The target was a lipid/polyisoprenoid-binding YceI-like domain-containing protein from unclassified Actinomycetota.

Target sequence: MTRYDIVSQESRVWIEASSSLHPIHVEAGELQGHVDLTFTDQGEVDLDQPVAGHVQVDVRELDTGNSLMDKETERRLEVKRYPYLTGELTSLVASEGANRYHAEGDITVRGVSRRVAGDLIITGGDEAGTVVIEGEQEFDVRDFDLDPPKMLMLKVHPEVQVGVRVIAKKAG

Starting minibinder: GKSREEIIYEIALDMLYVMPFGGGPEYAFRETREEYPDRDIEDIIAAFKIVLKILLSRLPEKNRKILRKMAKKVLEKYR

In silico complex, binder last:
Amino acid sequence: MTRYDIVSQESRVWIEASSSLHPIHVEAGELQGHVDLTFTDQGEVDLDQPVAGHVQVDVRELDTGNSLMDKETERRLEVKRYPYLTGELTSLVASEGANRYHAEGDITVRGVSRRVAGDLIITGGDEAGTVVIEGEQEFDVRDFDLDPPKMLMLKVHPEVQVGVRVIAKKAG
Amino acid sequence: GKSREEIIYEIALDMLYVMPFGGGPEYAFRETREEYPDRDIEDIIAAFKIVLKILLSRLPEKNRKILRKMAKKVLEKYR
Repeated sequence: MTRYDIVSQESRVWIEASSSLHPIHVEAGELQGHVDLTFTDQGEVDLDQPVAGHVQVDVRELDTGNSLMDKETERRLEVKRYPYLTGELTSLVASEGANRYHAEGDITVRGVSRRVAGDLIITGGDEAGTVVIEGEQEFDVRDFDLDPPKMLMLKVHPEVQVGVRVIAKKAG
Repeated sequence: GKSREEIIYEIALDMLYVMPFGGGPEYAFRETREEYPDRDIEDIIAAFKIVLKILLSRLPEKNRKILRKMAKKVLEKYR
């Protein structure tokens, strides 16, 4: 099992959501964390070896493109008490296609942790010591005990599409 | 730079975007004033009126009556 440290400035997460009035796009860079993986000689993740990973996103790095929405997002996530969104990778199994894996992990939002599953594309195992992890999945924020805001029949819909791209390099 | 009209439009977009999150028209007005502390309140009021026009055109009649009552209170409170 080899540790790969997330290259913060080259990694990002994005969220696509919507409200009754407009689409909502949230983006964050400066992801922190690591992944622990072993690659086979064929460049695939060695699933007979342990896997682990930790990613965190500073809630203050969430950028909605609107300073009022940024402020309200931080308030609703209780940023002073819960400054990070986190993900912990707990298992991988092979999925259909090269470099494709079905992953399970725990995501924590505002102190609420839920086991989630989704598909990842993981490439690496070359001499550069670089791992690239990509995934995209729909979530419902109510699964994390977040009630979408509503006012005067205006609402933020609970379904969100979340994408991630992690670039990590072998730890020195 | 930006003309007064362009700045008012920018402020109106900020108000409109935050409206579903907050406690309605007064919250949006108040928070917008805090984000634009150097802007004449008449510009905030102008932006607020643009937002009201947009929302009144999009809401069912029941909600329009509620919005008008809330907006009247905001405008009376802040001039």

All structures and outcomes here were computed, not measured in an experiment.

## Variant 1: position 63

Once N to Q at position 63 was in place, the binder was predicted to bind about as before. The swap lengthened an amide side chain in helix 4, but neither version could be placed reliably on the target. The starting sequence remained the working design.

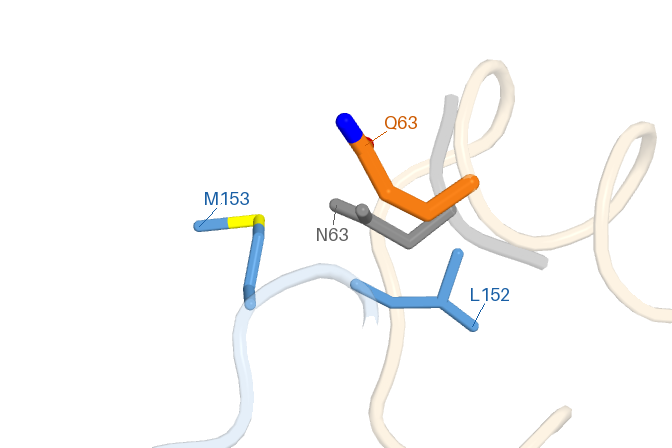
N to Q at position 63 near target L152 and M153, with the old side chain gray, the new one orange and target residues blue. The close-ups each come from a single predicted structure, whose polar contacts are dashed; a bond that most other predictions lack is treated as absent in the text.

## Variant 2: position 18

Following V to F at position 18, the binder was predicted to bind far more strongly. It now took up a defined position, with F18 in helix 1 resting against target L68, M69 and E72. The larger ring probably reached a hydrophobic patch that valine could not cover. This became the working design.

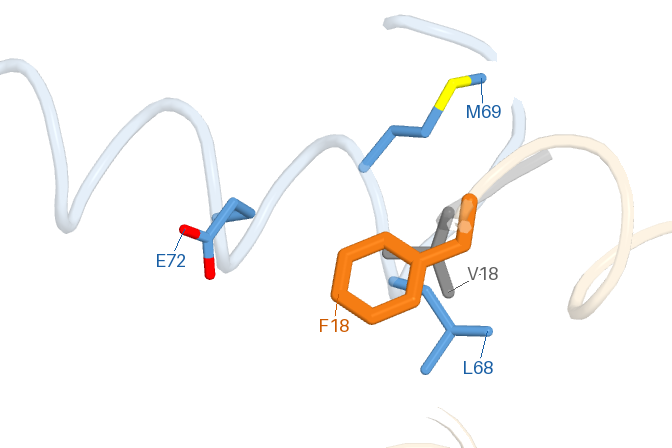
V to F at position 18, beside target L68, M69 and E72.

## Variant 3: position 35

The outcome of E to R at position 35 was a large loss of predicted binding. In helix 2, E35 had formed a salt bridge with target K71. Arginine kept the hydrogen bond to target S67 and the contact with L68, but lost that bridge, suggesting that the negative charge mattered. The swap was dropped.

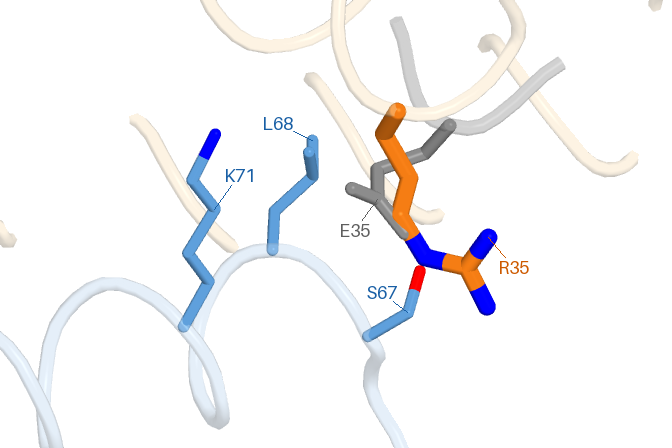
E to R at position 35, beside target S67, L68 and K71.

## Variant 4: position 55

Once L to M at position 55 was made, the binder was predicted to bind more loosely. In helix 3, leucine had only grazed target L21 and L154. Methionine pressed against L154, while binder P20 lost target L154 and K155, so the new contact may have displaced better ones. Leucine stayed.

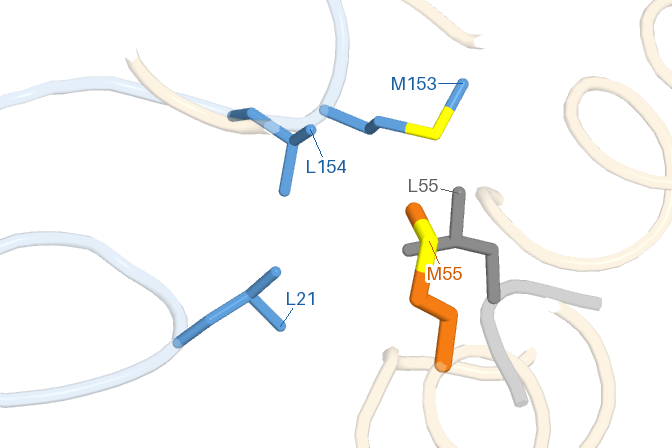
L to M at position 55, near target L21, M153 and L154.

## Variant 5: positions 20 and 66

Following P to Q at position 20 and I to V at position 66, predicted binding was far weaker. P20 in helix 1 had nestled among target S19, L21, L154 and K155. Glutamine hydrogen-bonded to target S19 and H22 but left L154 and K155, while V66 in helix 4 still met target L152. The new bonds apparently could not offset the lost contacts, though neither swap was tested alone. Both were dropped.

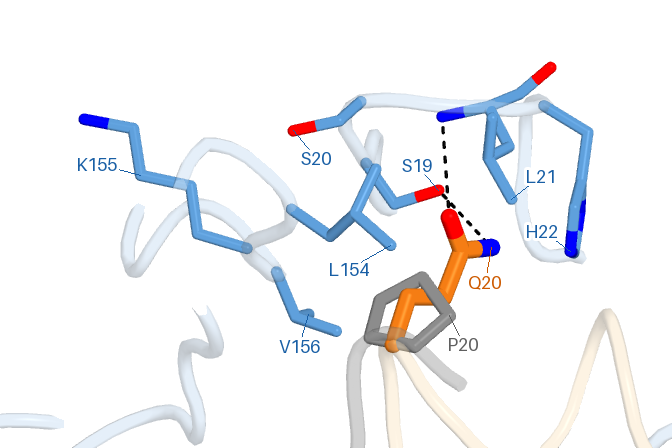
P to Q at position 20, among target S19, L21, H22, L154 and K155.

## Variant 6: positions 21 and 67

The outcome of F to H at position 21 with L to I at position 67 was a large predicted loss of binding. F21 in helix 1 had contacted target I24, M69, E72 and V156, whereas L67 in helix 4 only brushed target L152. The variant had no reliable placement and was discarded. A polar ring may have suited that largely hydrophobic pocket poorly, but its effect was not isolated.

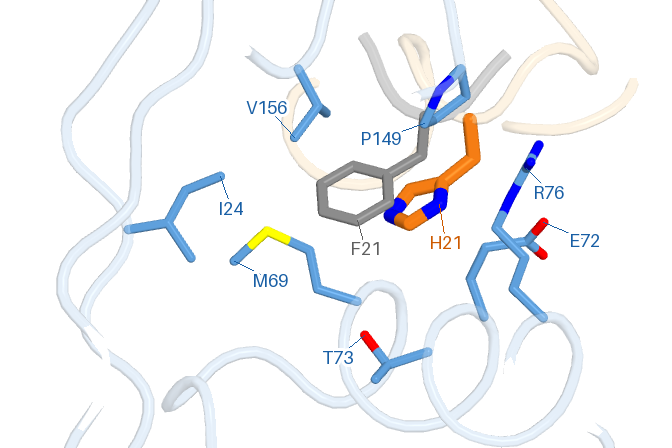
F to H at position 21, overlaid on the earlier design's pose near target I24, M69, E72 and V156.

## Variant 7: positions 17 and 20

With Y to W at position 17 and P to M at position 20, the binder was predicted to bind far more loosely. Y17 had lain against target H22 and made a backbone hydrogen bond to it, while P20 had touched two target loops. With both helix 1 residues enlarged, no dependable arrangement emerged to show which was responsible. Neither swap was kept.

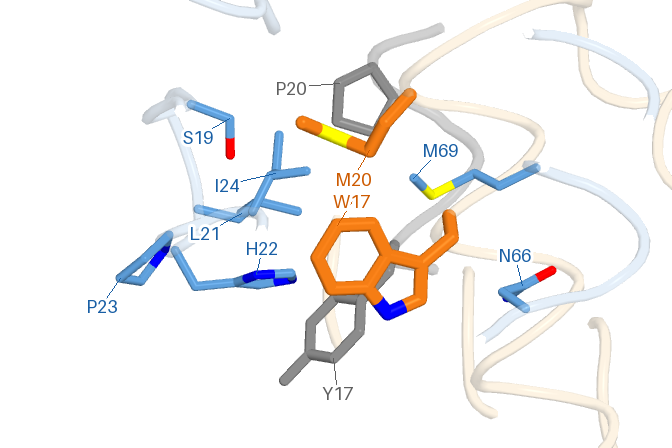
Y to W at position 17 and P to M at position 20, near target S19, L21 and H22.

## Variant 8: positions 21 and 66

Following F to M at position 21 and I to E at position 66, predicted binding was about as strong as before. Methionine retained target M69, E72 and the backbone hydrogen bond to R76, but lost I24 and V156. Binder E66 still lay against target L152. The contacts did not explain why reduced packing was tolerated. The working design was unchanged.

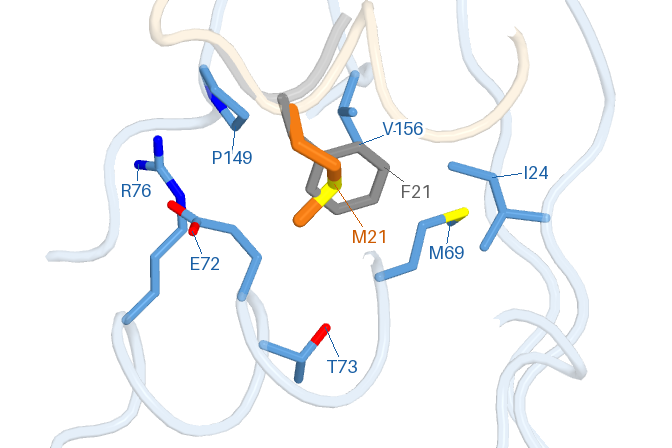
F to M at position 21, among target I24, M69, E72, R76 and V156.

## Variant 9: positions 35 and 59

The outcome of E to R at position 35 with L to E at position 59 was a large drop in predicted binding. The bridge to target K71 vanished again. Binder loop residue 59, previously skimming target L152 and L154, now set a carboxylate against hydrophobic L152 and M153. Arginine alone had already been very costly, so the part played by E59 was unclear. Both were discarded.

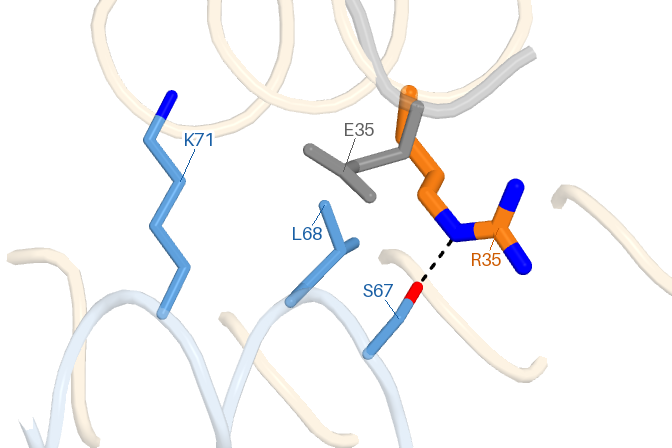
E to R at position 35, near target S67, L68 and K71.

## Variant 10: positions 21 and 25

Once F to V at position 21 and P to Y at position 25 were introduced, the binder was expected to bind more loosely. Valine lost target I24, E72 and V156. In helix 2, tyrosine extended proline's contact with target M151 to L152 and L154, and hydrogen-bonded to the L152 backbone. These gains perhaps could not repay an underfilled pocket. The pair was dropped.

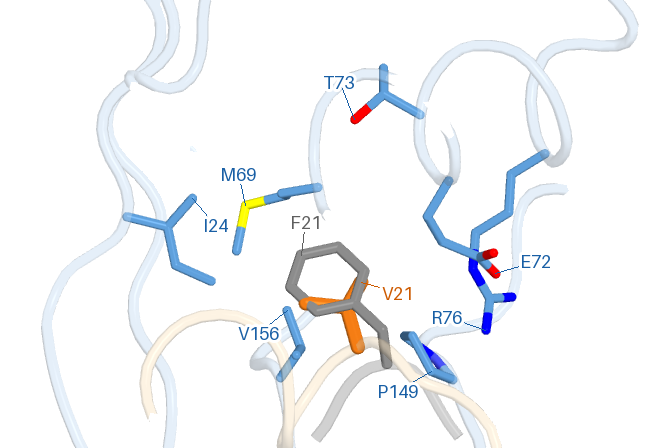
F to V at position 21, among target I24, M69, E72 and V156.

## Variant 11: positions 19 and 63

Following M to F at position 19 and N to Q at position 63, the binder was predicted to bind more strongly. In helix 1, residue 19 traded packing against target M151 for light contact with L152 and L154. Q63 settled against target L152 and M153, which asparagine had scarcely reached, and binder P20 gained a backbone-to-backbone hydrogen bond with target V156. Neither swap was tested alone in this background, so credit went to the pair. Both joined F18 in the working design.

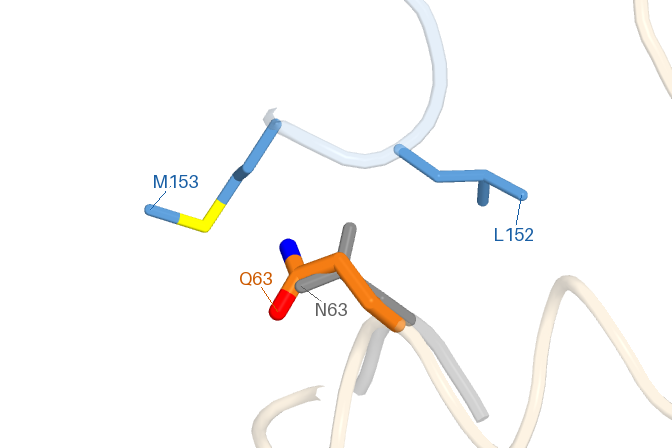
N to Q at position 63, beside target L152 and M153.

## Variant 12: position 21

The outcome of F to M at position 21 alone was a loss of predicted binding. Methionine again gave up target I24 and V156, suggesting that the ring filled the pocket better. Its tolerance in variant 8 may have depended on the accompanying swap or the earlier background. F21 stayed.

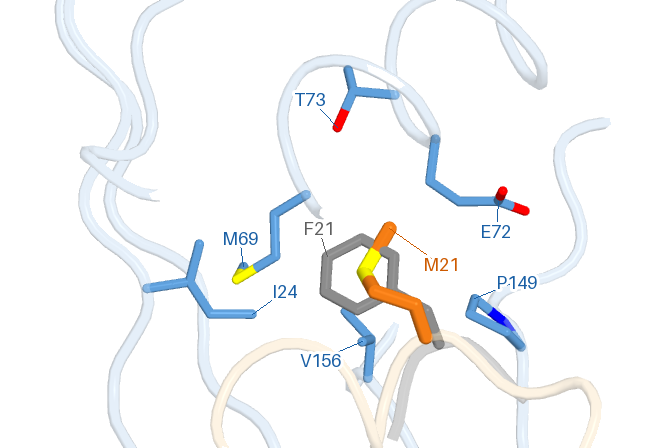
F to M at position 21, near target I24, M69, E72 and V156.

## Variant 13: positions 35 and 67

With E to D at position 35 and L to F at position 67, the binder was predicted to hold the target more loosely. Aspartate preserved the contacts with target S67, L68 and K71, and F67 met target L152 as leucine had. However, binder P20 lost its hydrogen bond to target V156, hinting at a shifted fit. Neither swap was retained.

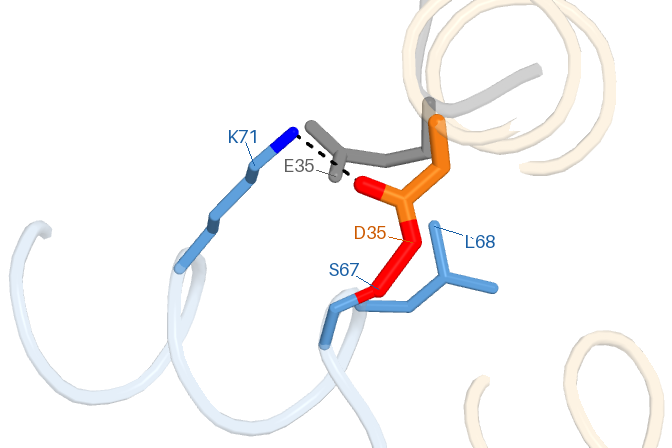
E to D at position 35, beside target S67, L68 and K71.

## Variant 14: position 16

Following L to F at position 16, modelled binding was weaker. Both side chains reached target L21 from helix 1, but with phenylalanine, binder P20 lost its contacts with target L154, K155 and V156. The extra bulk may have eased the helix away from that loop. Leucine was retained.

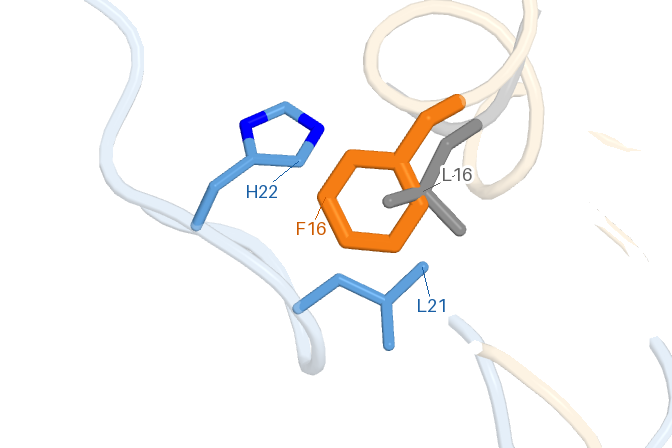
L to F at position 16, beside target L21 and H22.

## Variant 15: position 35

The outcome of E to D at position 35 alone was no real change in predicted binding. The shorter acid kept the hydrogen bond to target S67 and the bridge to K71, so charge seemed more important than length. This also pointed to F67 as the likely liability in variant 13. The working design kept E35.

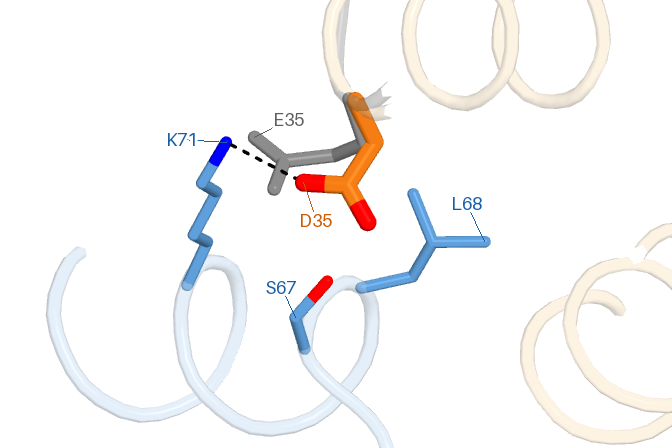
E to D at position 35, near target S67, L68 and K71.

## Variant 16: positions 49 and 67

Once K to E at position 49 and L to F at position 67 were made, predicted binding loosened. Residue 49 in helix 3 had no consistent target contact either way. F67 still met target L152, but binder I66 lost that contact and P20 lost its bond to target V156. The echo of variant 13 again implicated the ring, although a charge effect remained possible. Both were dropped.

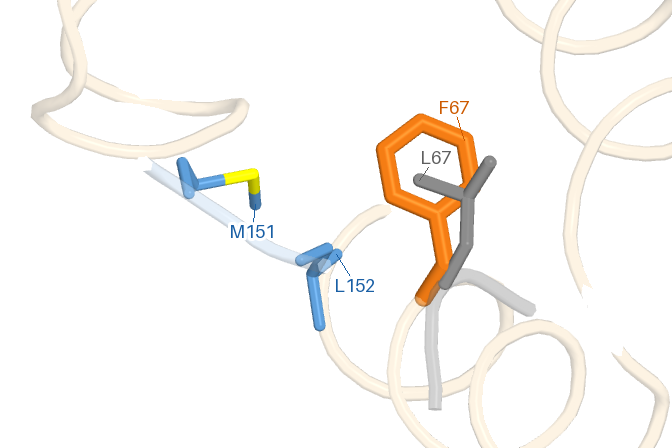
L to F at position 67, beside target M151 and L152.

## Variant 17: position 31

Following E to G at position 31, the binder was predicted to bind far more weakly. E31 had formed salt bridges with target K71 and R75, whereas glycine merely grazed L68. Binder Y27 also lost its hydrogen bond to target R75. Lost charge pairing was the likely cause, and glycine may also have destabilized helix 2. E31 stayed.

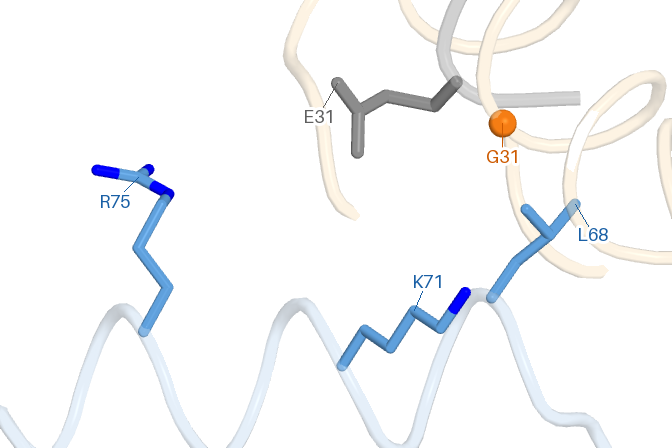
E to G at position 31, near target L68, K71 and R75.

## Variant 18: positions 24 and 35

The outcome of G to S at position 24 with E to D at position 35 was a predicted loss of binding. Binder loop residue 24 still skimmed target M151 and D35 kept the glutamate's contacts, but binder P20, L59 and Q63 lost contacts with target V156, L154 and L152, respectively. Since D35 alone was neutral, serine was the likelier cause, perhaps by restricting the loop's backbone. Neither was kept.

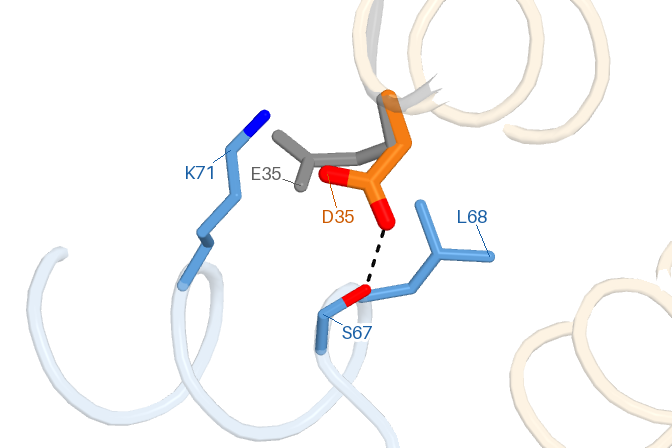
E to D at position 35, alongside target S67, L68 and K71.

## The final design

The best design was variant 11, carrying V to F at position 18, M to F at position 19 and N to Q at position 63. It was predicted to bind far more strongly than the start, through a confidently modelled interface.

Final sequence: GKSREEIIYEIALDMLYFFPFGGGPEYAFRETREEYPDRDIEDIIAAFKIVLKILLSRLPEKQRKILRKMAKKVLEKYR

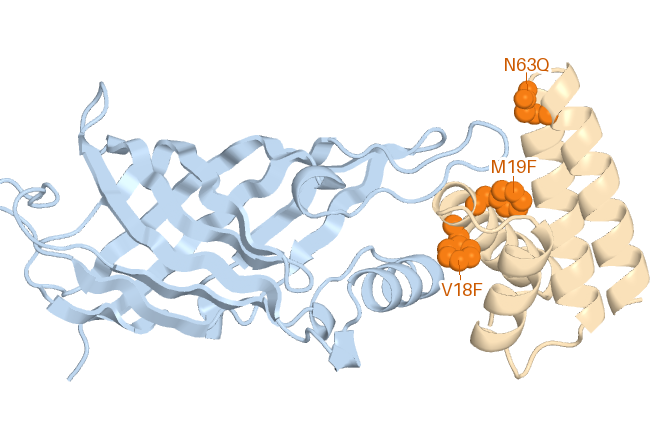
The final complex, with the target pale blue, the binder pale orange and side chains differing from the start as orange spheres.

The predictions favored a hydrophobic face on binder helix 1: F18 against target L68 and E72, F21 reaching target I24, M69 and V156, and P20 between the target loops bearing L21 and L154. On helix 2 they favored acids, with E31 pairing with target K71 and R75, and either E or D at position 35 pairing with K71. The combination of F19 and Q63 was preferred along the target loop around L152.

They disfavored removing or reversing those negative charges, and adding aromatic bulk at position 16 or, probably, 67. Methionine at 55, probably serine at 24, and most variants replacing P20 or F21 also fared worse. Several weaker variants gained contacts locally while losing those of binder P20 with target L154 to V156, which suggested that a new contact was worth having only if that fit survived.